Q: The target is a carrier domain-containing protein from Streptosporangiaceae: MGSVTTLTDQIREIWEEVLGISPIDDHDDVFDLGGHSLTITQIIVRMRKRLGVEVELDDFFDNPTIAGIVKLLGDD

The starting antibody Fv, numbered sequentially along each chain, is: VH: QVQLVQSGAEVKKPGASVKVSCKAFGYNFLKGVIHWVRQAPGQGLEWVGWISTIKGSPKYAQKFQGRVTMTRDTSISTAYMELSRLRSDDTAVYYCARPTENIKELGLAVWGQGTMVTVSS VL: DIQMTQSPSSVSASVGDRVTIACRASQDVSNYLNWYQQRPGKAPQLLIYAASSLHSGVPSRFSGSGSGTDFTLTINSLQPEDFATYYCQQDLGTPYTFGGGTKLEIK

Folding the sequences together gives this model.
Amino acid sequence: MGSVTTLTDQIREIWEEVLGISPIDDHDDVFDLGGHSLTITQIIVRMRKRLGVEVELDDFFDNPTIAGIVKLLGDD
Amino acid sequence: QVQLVQSGAEVKKPGASVKVSCKAFGYNFLKGVIHWVRQAPGQGLEWVGWISTIKGSPKYAQKFQGRVTMTRDTSISTAYMELSRLRSDDTAVYYCARPTENIKELGLAVWGQGTMVTVSS
Amino acid sequence: DIQMTQSPSSVSASVGDRVTIACRASQDVSNYLNWYQQRPGKAPQLLIYAASSLHSGVPSRFSGSGSGTDFTLTINSLQPEDFATYYCQQDLGTPYTFGGGTKLEIK
Repeated sequence: MGSVTTLTDQIREIWEEVLGISPIDDHDDVFDLGGHSLTITQIIVRMRKRLGVEVELDDFFDNPTIAGIVKLLGDD
Repeated sequence: QVQLVQSGAEVKKPGASVKVSCKAFGYNFLKGVIHWVRQAPGQGLEWVGWISTIKGSPKYAQKFQGRVTMTRDTSISTAYMELSRLRSDDTAVYYCARPTENIKELGLAVWGQGTMVTVSS
Repeated sequence: DIQMTQSPSSVSASVGDRVTIACRASQDVSNYLNWYQQRPGKAPQLLIYAASSLHSGVPSRFSGSGSGTDFTLTINSLQPEDFATYYCQQDLGTPYTFGGGTKLEIK
């Protein structure tokens, strides 16, 4: 069985590592979890490098949850 | 063990195309990005682009935009790089590479063996 | 594009020596800097990621330092297997450019 296979699961893993919080719910607001420009930049870089998806800092202001970012990137 | 295995050497004439394959073993192919890096004989390393294995979307260095196509087939855990309108200065070893599954490691830890592409008239 | 400049282009040294190799980025890349080793006829191998983090299995005689634009790879007490070409690479932004390489040769 593939444990961490979906785009959502892989994004959650990245957020959990960068923010130092687990578990993160798909509807938790990144800013409520203590996210700020430095930590969000780290998330963006890891998402690019691990997943090949490109998200900007402004996208987090508009879409501050895992579910919101996944919707922005197109569902898998 | 984690491994990338590439297709064999190719000899092509100018103007032709080449398609190099990179088959992944020993890890979840959907976890990661496959990079393509080339090295002309006696020269340094040059980044060509990547393919997102989960999304299937590529990113190319501007130098190759319009001549390179990167794709993948998740059913056989294989990435491809196709370079068209070949010229003699495309002669190089072409590598595929990826980070480890360790989320903390960001560099390219796993490399294929390389595919020599020779373009000669 | 971010240009990566390595120096020296080559260096001769003896087993047991300490060697430093410099890498400079044309703009601030924070700590998004990797080091690779390439032996003749072989694919590159990752040594250092994030400027100073040792890849799993890399001997502790290798270390990396720096941030921003100026980075250093240090090899303490050179071993025979360390004679190779070394490349830095920034991975802050695409294209993920490499330095021109530093060939480390036996004296």

A: Every structure and effect on binding here comes from computation, not experiment.

Q: The first step is heavy P99→Q/E101→L in CDR-H3. Both old residues graze target R50, and the proline also grazes target K49. Does the pair reduce binding?

A: Yes, predicted binding falls sharply. No reliable pose emerges, so contacts cannot explain why. The start remains the incumbent, our best design so far.

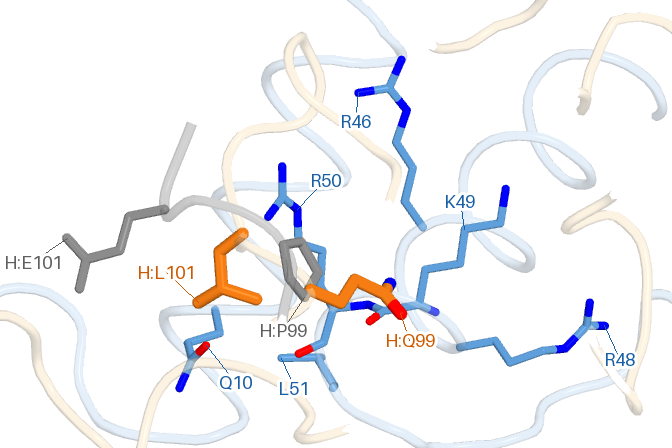
Heavy P99→Q/E101→L is overlaid on the earlier pose near target K49 and R50, with old side chains gray, new ones orange and target residues blue. Here and below, any dashes link polar atoms that lie close in one sampled model; the text goes by what most predictions agree on, which may be fewer bonds.

Q: Heavy S52 hydrogen-bonds to the target's L51 backbone and rests against its G52. Does S52→N favour binding or disfavour it?

A: The prediction strongly disfavours it, and the pose becomes uncertain. This spot probably needs serine's small size.

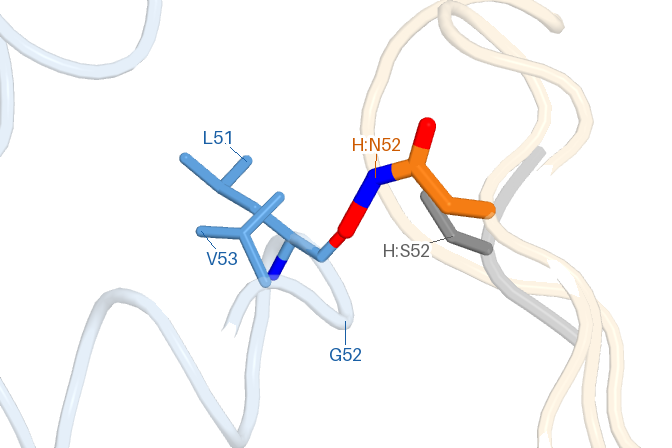
Heavy S52→N is shown with target L51 and G52.

Q: Heavy K55 hydrogen-bonds to the backbone of target L73 and G74, and light Y32 touches target V45. Is heavy K55→R/light Y32→E a gain-of-affinity pair?

A: Yes, predicted affinity improves, making this the incumbent. The arginine keeps the bond to target L73, touches L7 and forms a salt bridge with D76. The glutamate pairs with target K49. Either new charge pair could contribute.

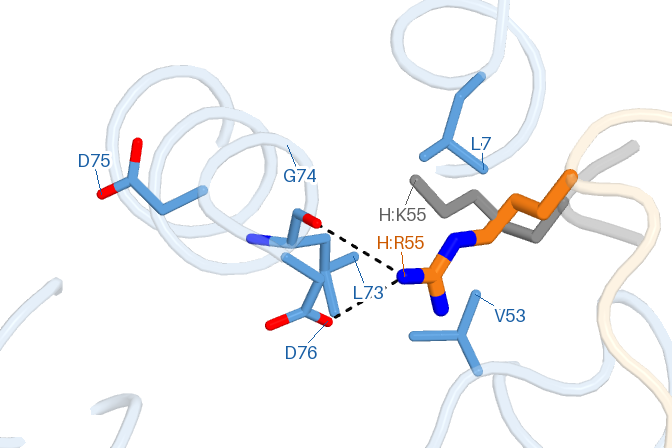
Heavy K55→R is shown with target L7, L73 and D76.

Q: Heavy K104 lies against target E17. Does K104→H reduce binding?

A: No, modelled binding holds, and the incumbent stays. Histidine hydrogen-bonds to target E17, apparently an even trade.

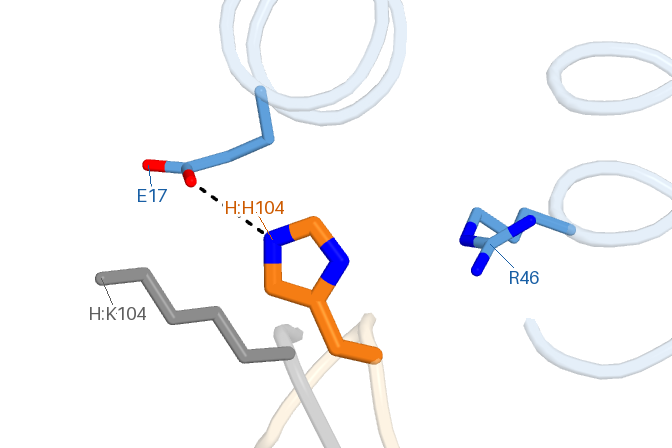
Heavy K104→H is shown with target E17 and R46.

Q: Heavy L30's backbone bonds to target Q10, and light D91 forms a salt bridge with target K49. Does heavy L30→V/light D91→Y favour binding or disfavour it?

A: It heavily disfavours predicted binding, leaving no dependable pose. Losing the salt bridge is a plausible cause, though neither substitution is isolated.

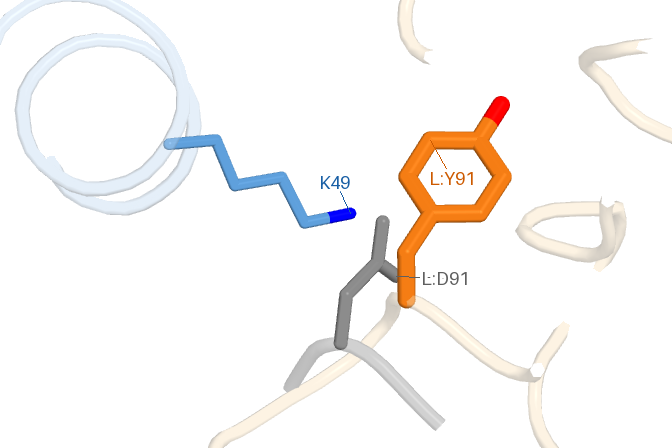
Light D91→Y is shown with target K49.

Q: Heavy K31 touches target Q10 and pairs with E13, while light L92's backbone bonds to target R48. Does heavy K31→E/light L92→I gain affinity?

A: No, it reduces computed affinity. The isoleucine keeps the backbone bond, and the glutamate touches target V4 and Q10. Reversing the charge near target E13 may be the cost.

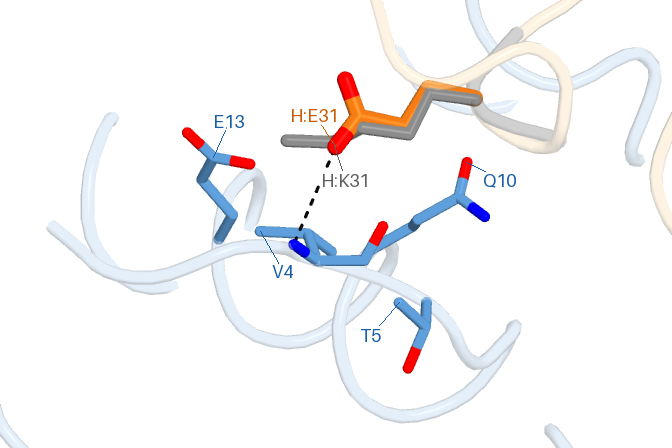
Heavy K31→E is shown with target V4, Q10 and E13.

Q: Heavy L106 only brushes target R46 and K49. Does L106→E reduce binding?

A: No, it increases predicted binding and joins the incumbent. Glutamate forms salt bridges with both residues, likely exploiting a positive patch that leucine cannot.

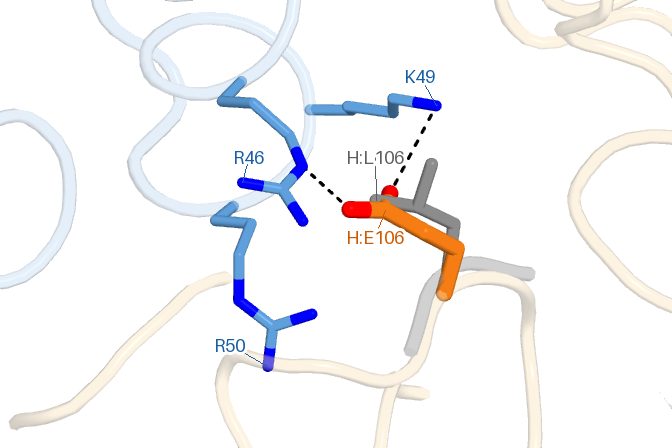
Heavy L106→E is shown with target R46, K49 and R50.

Q: Heavy I54 rests on target T6 and L7, and heavy P99 hardly reaches target R50. Does I54→L/P99→K favour binding or disfavour it?

A: The model disfavours it. Leucine keeps target L7 but loses T6, and lysine lies against target R50. Poorer packing or the added positive charge could be responsible.

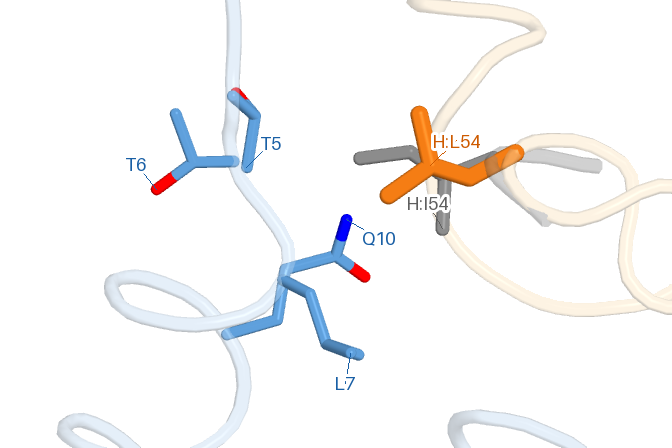
Heavy I54→L is shown with target T6 and L7.

Q: Light E32 pairs with target K49, and light L92's backbone bonds to target R48. Is E32→D/L92→V a gain-of-affinity pair?

A: No, expected affinity drops. Both interactions survive with the shorter side chains, so the contacts offer little explanation.

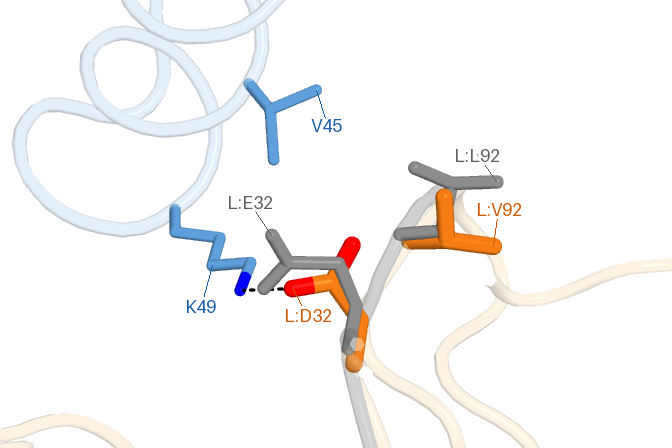
Light E32→D/L92→V is shown with target V45 and K49.

Q: Heavy I54 touches target T6 and L7, while heavy E106 bridges target R46 and K49. Does I54→V/E106→A reduce binding?

A: Yes, it reduces predicted binding. Valine keeps both contacts, whereas alanine merely skims target K49. The lost salt bridges are the likelier cause.

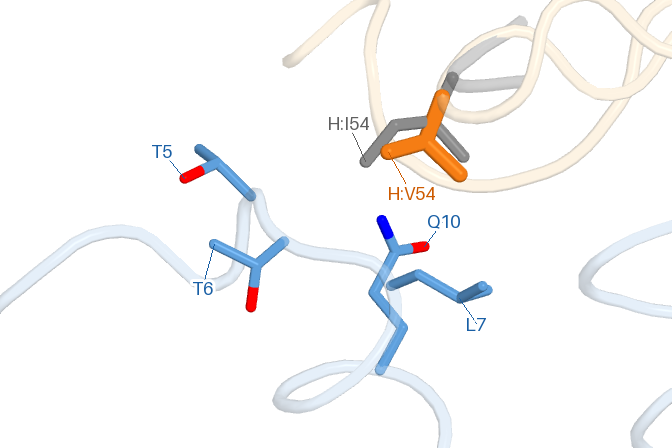
Heavy I54→V is shown with target T6 and L7.

Q: Heavy T100 hydrogen-bonds through its backbone to target R50. Does T100→S favour binding or disfavour it?

A: Neither, it seems from the prediction, so the incumbent stands. The backbone bond persists and presumably has no need of threonine's methyl group.

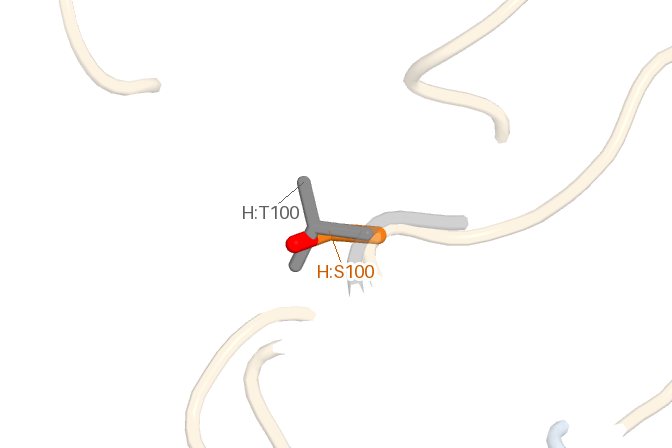
Heavy T100→S is shown with no target residue near enough to draw.

Q: Heavy L30 touches target T5 and bonds to Q10, and heavy S52 bonds to the target's L51 backbone. Does L30→T/S52→Y gain affinity?

A: No, computed affinity falls steeply. Threonine bonds to target T5 and Q10, and tyrosine contacts target L7, Q10 and L51. However, heavy I54 loses its packing and heavy R55 its salt bridge, suggesting that the bulky ring displaces its neighbours.

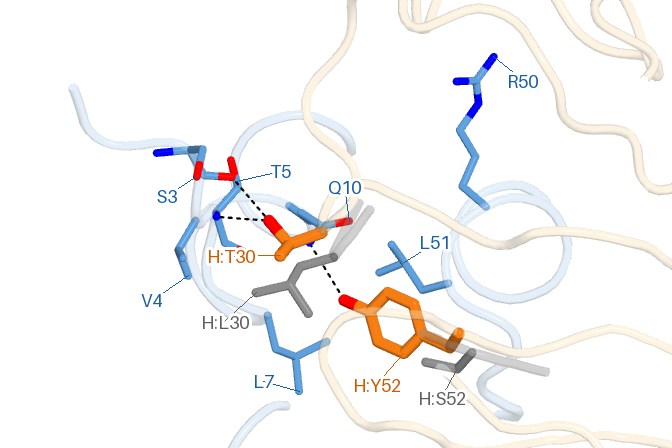
Heavy L30→T/S52→Y is shown with target T5, L7, Q10 and L51.

Q: Heavy W50 sits against target G52, and heavy P99 grazes target R50. Does W50→D/P99→L reduce binding?

A: No, it increases modelled binding and becomes the incumbent. Aspartate forms a salt bridge with target R48, and leucine settles against target R50 without adding positive charge. Either could account for the gain.

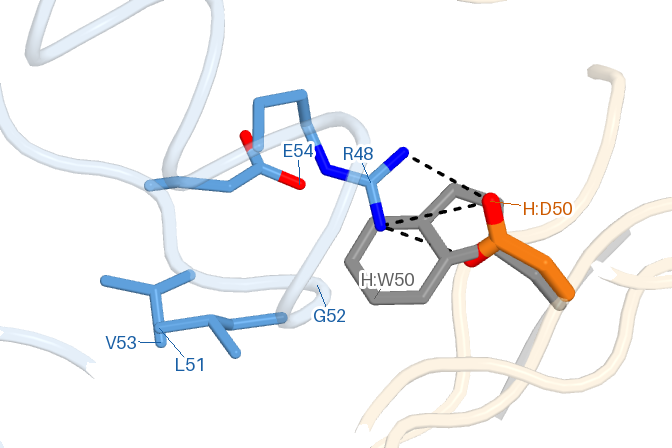
Heavy W50→D is shown with target R48 and G52.

Q: Heavy N102 scarcely meets target R50, and heavy K104 pairs with target E17. Does N102→S/K104→R favour binding or disfavour it?

A: Neither, by prediction, and the incumbent stays. Serine's backbone bonds to target R50, and arginine preserves the salt bridge, so the chemistry changes little.

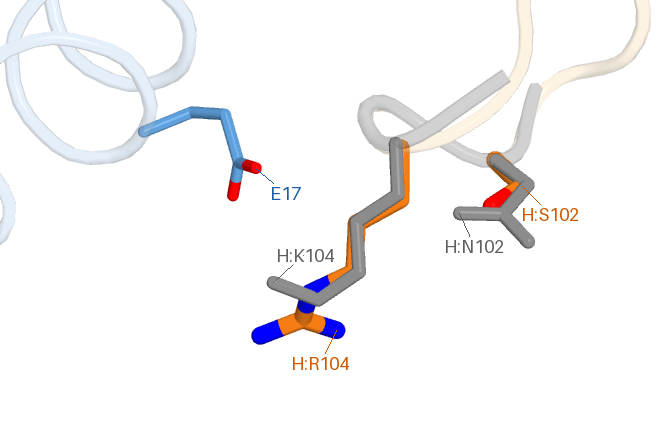
Heavy N102→S/K104→R is shown with target E17.

Q: Heavy D50 pairs with target R48. Is D50→Y a gain-of-affinity substitution?

A: No, predicted affinity is about unchanged, so aspartate stays. Tyrosine touches target G52 and hydrogen-bonds to E54. These contacts may compensate, or the salt bridge may matter little.

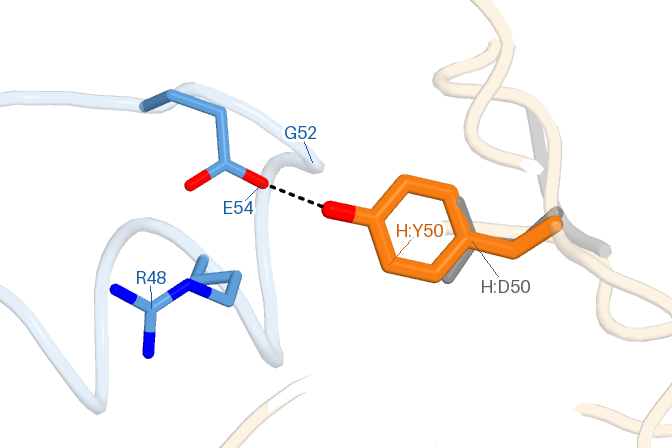
Heavy D50→Y is shown with target R48, G52 and E54.

Q: Heavy R55 touches target L7 and bonds to the L73 backbone, while heavy E106 bridges target R46 and K49. Does R55→V/E106→Q reduce binding?

A: Yes, this step greatly reduces expected binding and yields no trustworthy pose. Valine lacks the reach and glutamine the charge of the old residues, and both losses may matter.

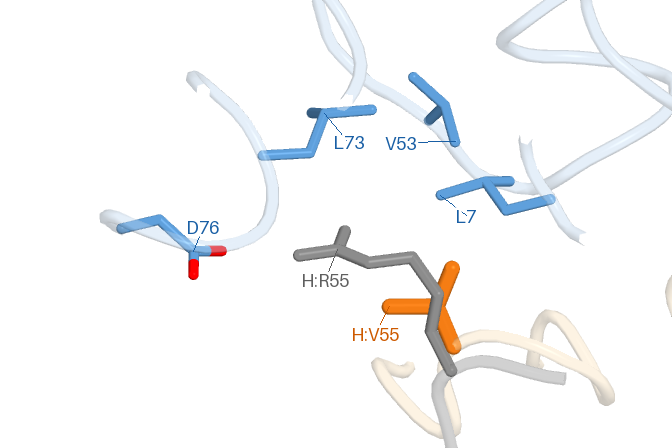
Heavy R55→V is overlaid on the earlier pose near target L7 and L73.

Q: Heavy I54 contacts target T6 and L7, and heavy I103 nestles among target E13, I14, E17 and R50. Does I54→V/I103→L favour binding or disfavour it?

A: It disfavours computed binding. Valine only skims target L7 and Q10, and leucine keeps just target R50. Isoleucine's shape seems to fit better at one or both sites.

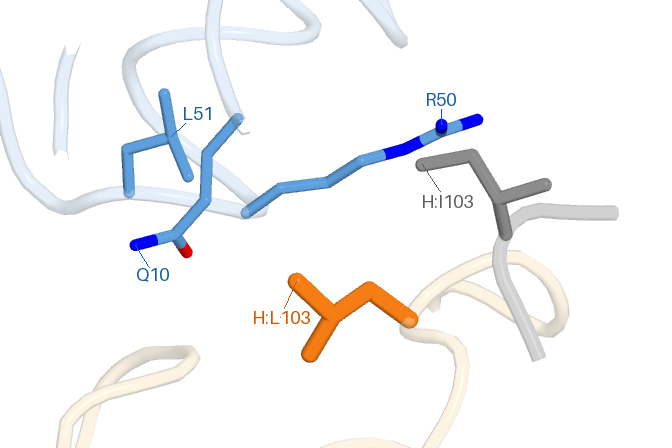
Heavy I103→L is shown near target Q10, R50 and L51, with the old binder overlaid on the new pose.

Q: Heavy K59 forms a salt bridge with target E54, and light T94 touches target R48. Is heavy K59→D/light T94→N a gain-of-affinity pair?

A: No, it reduces predicted affinity. Aspartate puts a negative charge beside target E54, and asparagine hardly reaches target R48. Repulsion and lost packing may both contribute.

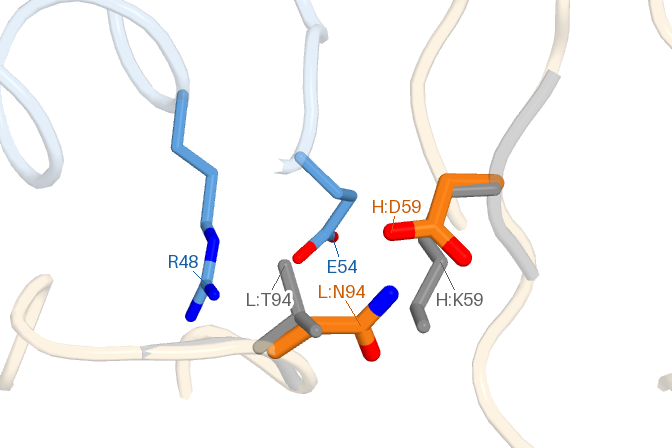
Heavy K59→D/light T94→N is shown with target R48 and E54.

Q: Which design comes out best overall?

A: The incumbent carrying heavy W50→D/K55→R/P99→L/L106→E and light Y32→E, which has a confidently modelled interface and is predicted to bind far better than the start: VH: QVQLVQSGAEVKKPGASVKVSCKAFGYNFLKGVIHWVRQAPGQGLEWVGDISTIRGSPKYAQKFQGRVTMTRDTSISTAYMELSRLRSDDTAVYYCARLTENIKEEGLAVWGQGTMVTVSS VL: DIQMTQSPSSVSASVGDRVTIACRASQDVSNELNWYQQRPGKAPQLLIYAASSLHSGVPSRFSGSGSGTDFTLTINSLQPEDFATYYCQQDLGTPYTFGGGTKLEIK

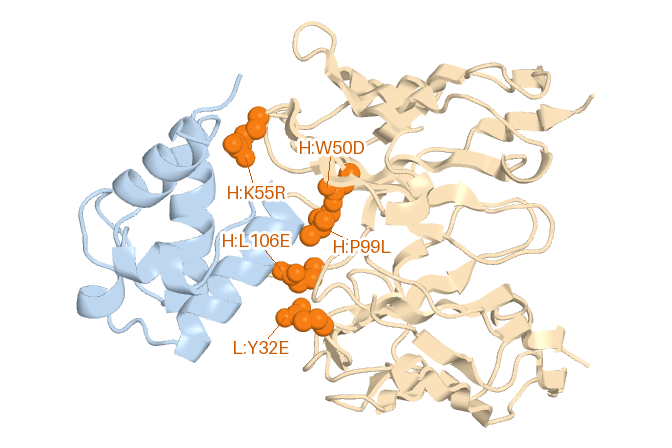
The final complex shows the target in pale blue and the binder in pale orange, with side chains that differ from the start as orange spheres.

Q: What does this target want from a binder?

A: The predictions favour acidic side chains facing target R46 and K49. Glutamate at heavy 106 is the clearest case, since it improves the design alone, and light E32 and D91 also pair with target K49. Basic residues suit the acidic spots, with heavy K59 facing target E54 and heavy 104 facing target E17, where lysine, arginine or histidine serves.

Aliphatic packing accompanies these charges: heavy L99 and I103 lie against target R50, and heavy I54 against target T6 and L7. The long heavy R55 reaches the target's L73 backbone. Support for these comes from paired substitutions, so their individual worth is less certain. Binder backbone bonds hold target Q10 and R50, and there is some latitude: heavy 100 takes threonine or serine, and heavy 50 aspartate or tyrosine.

Designs fare better in the predictions when they avoid enlarging heavy S52, removing the acids around target K49, reversing the charge at heavy 31 or 59, or reshaping the isoleucines at heavy 54 and 103.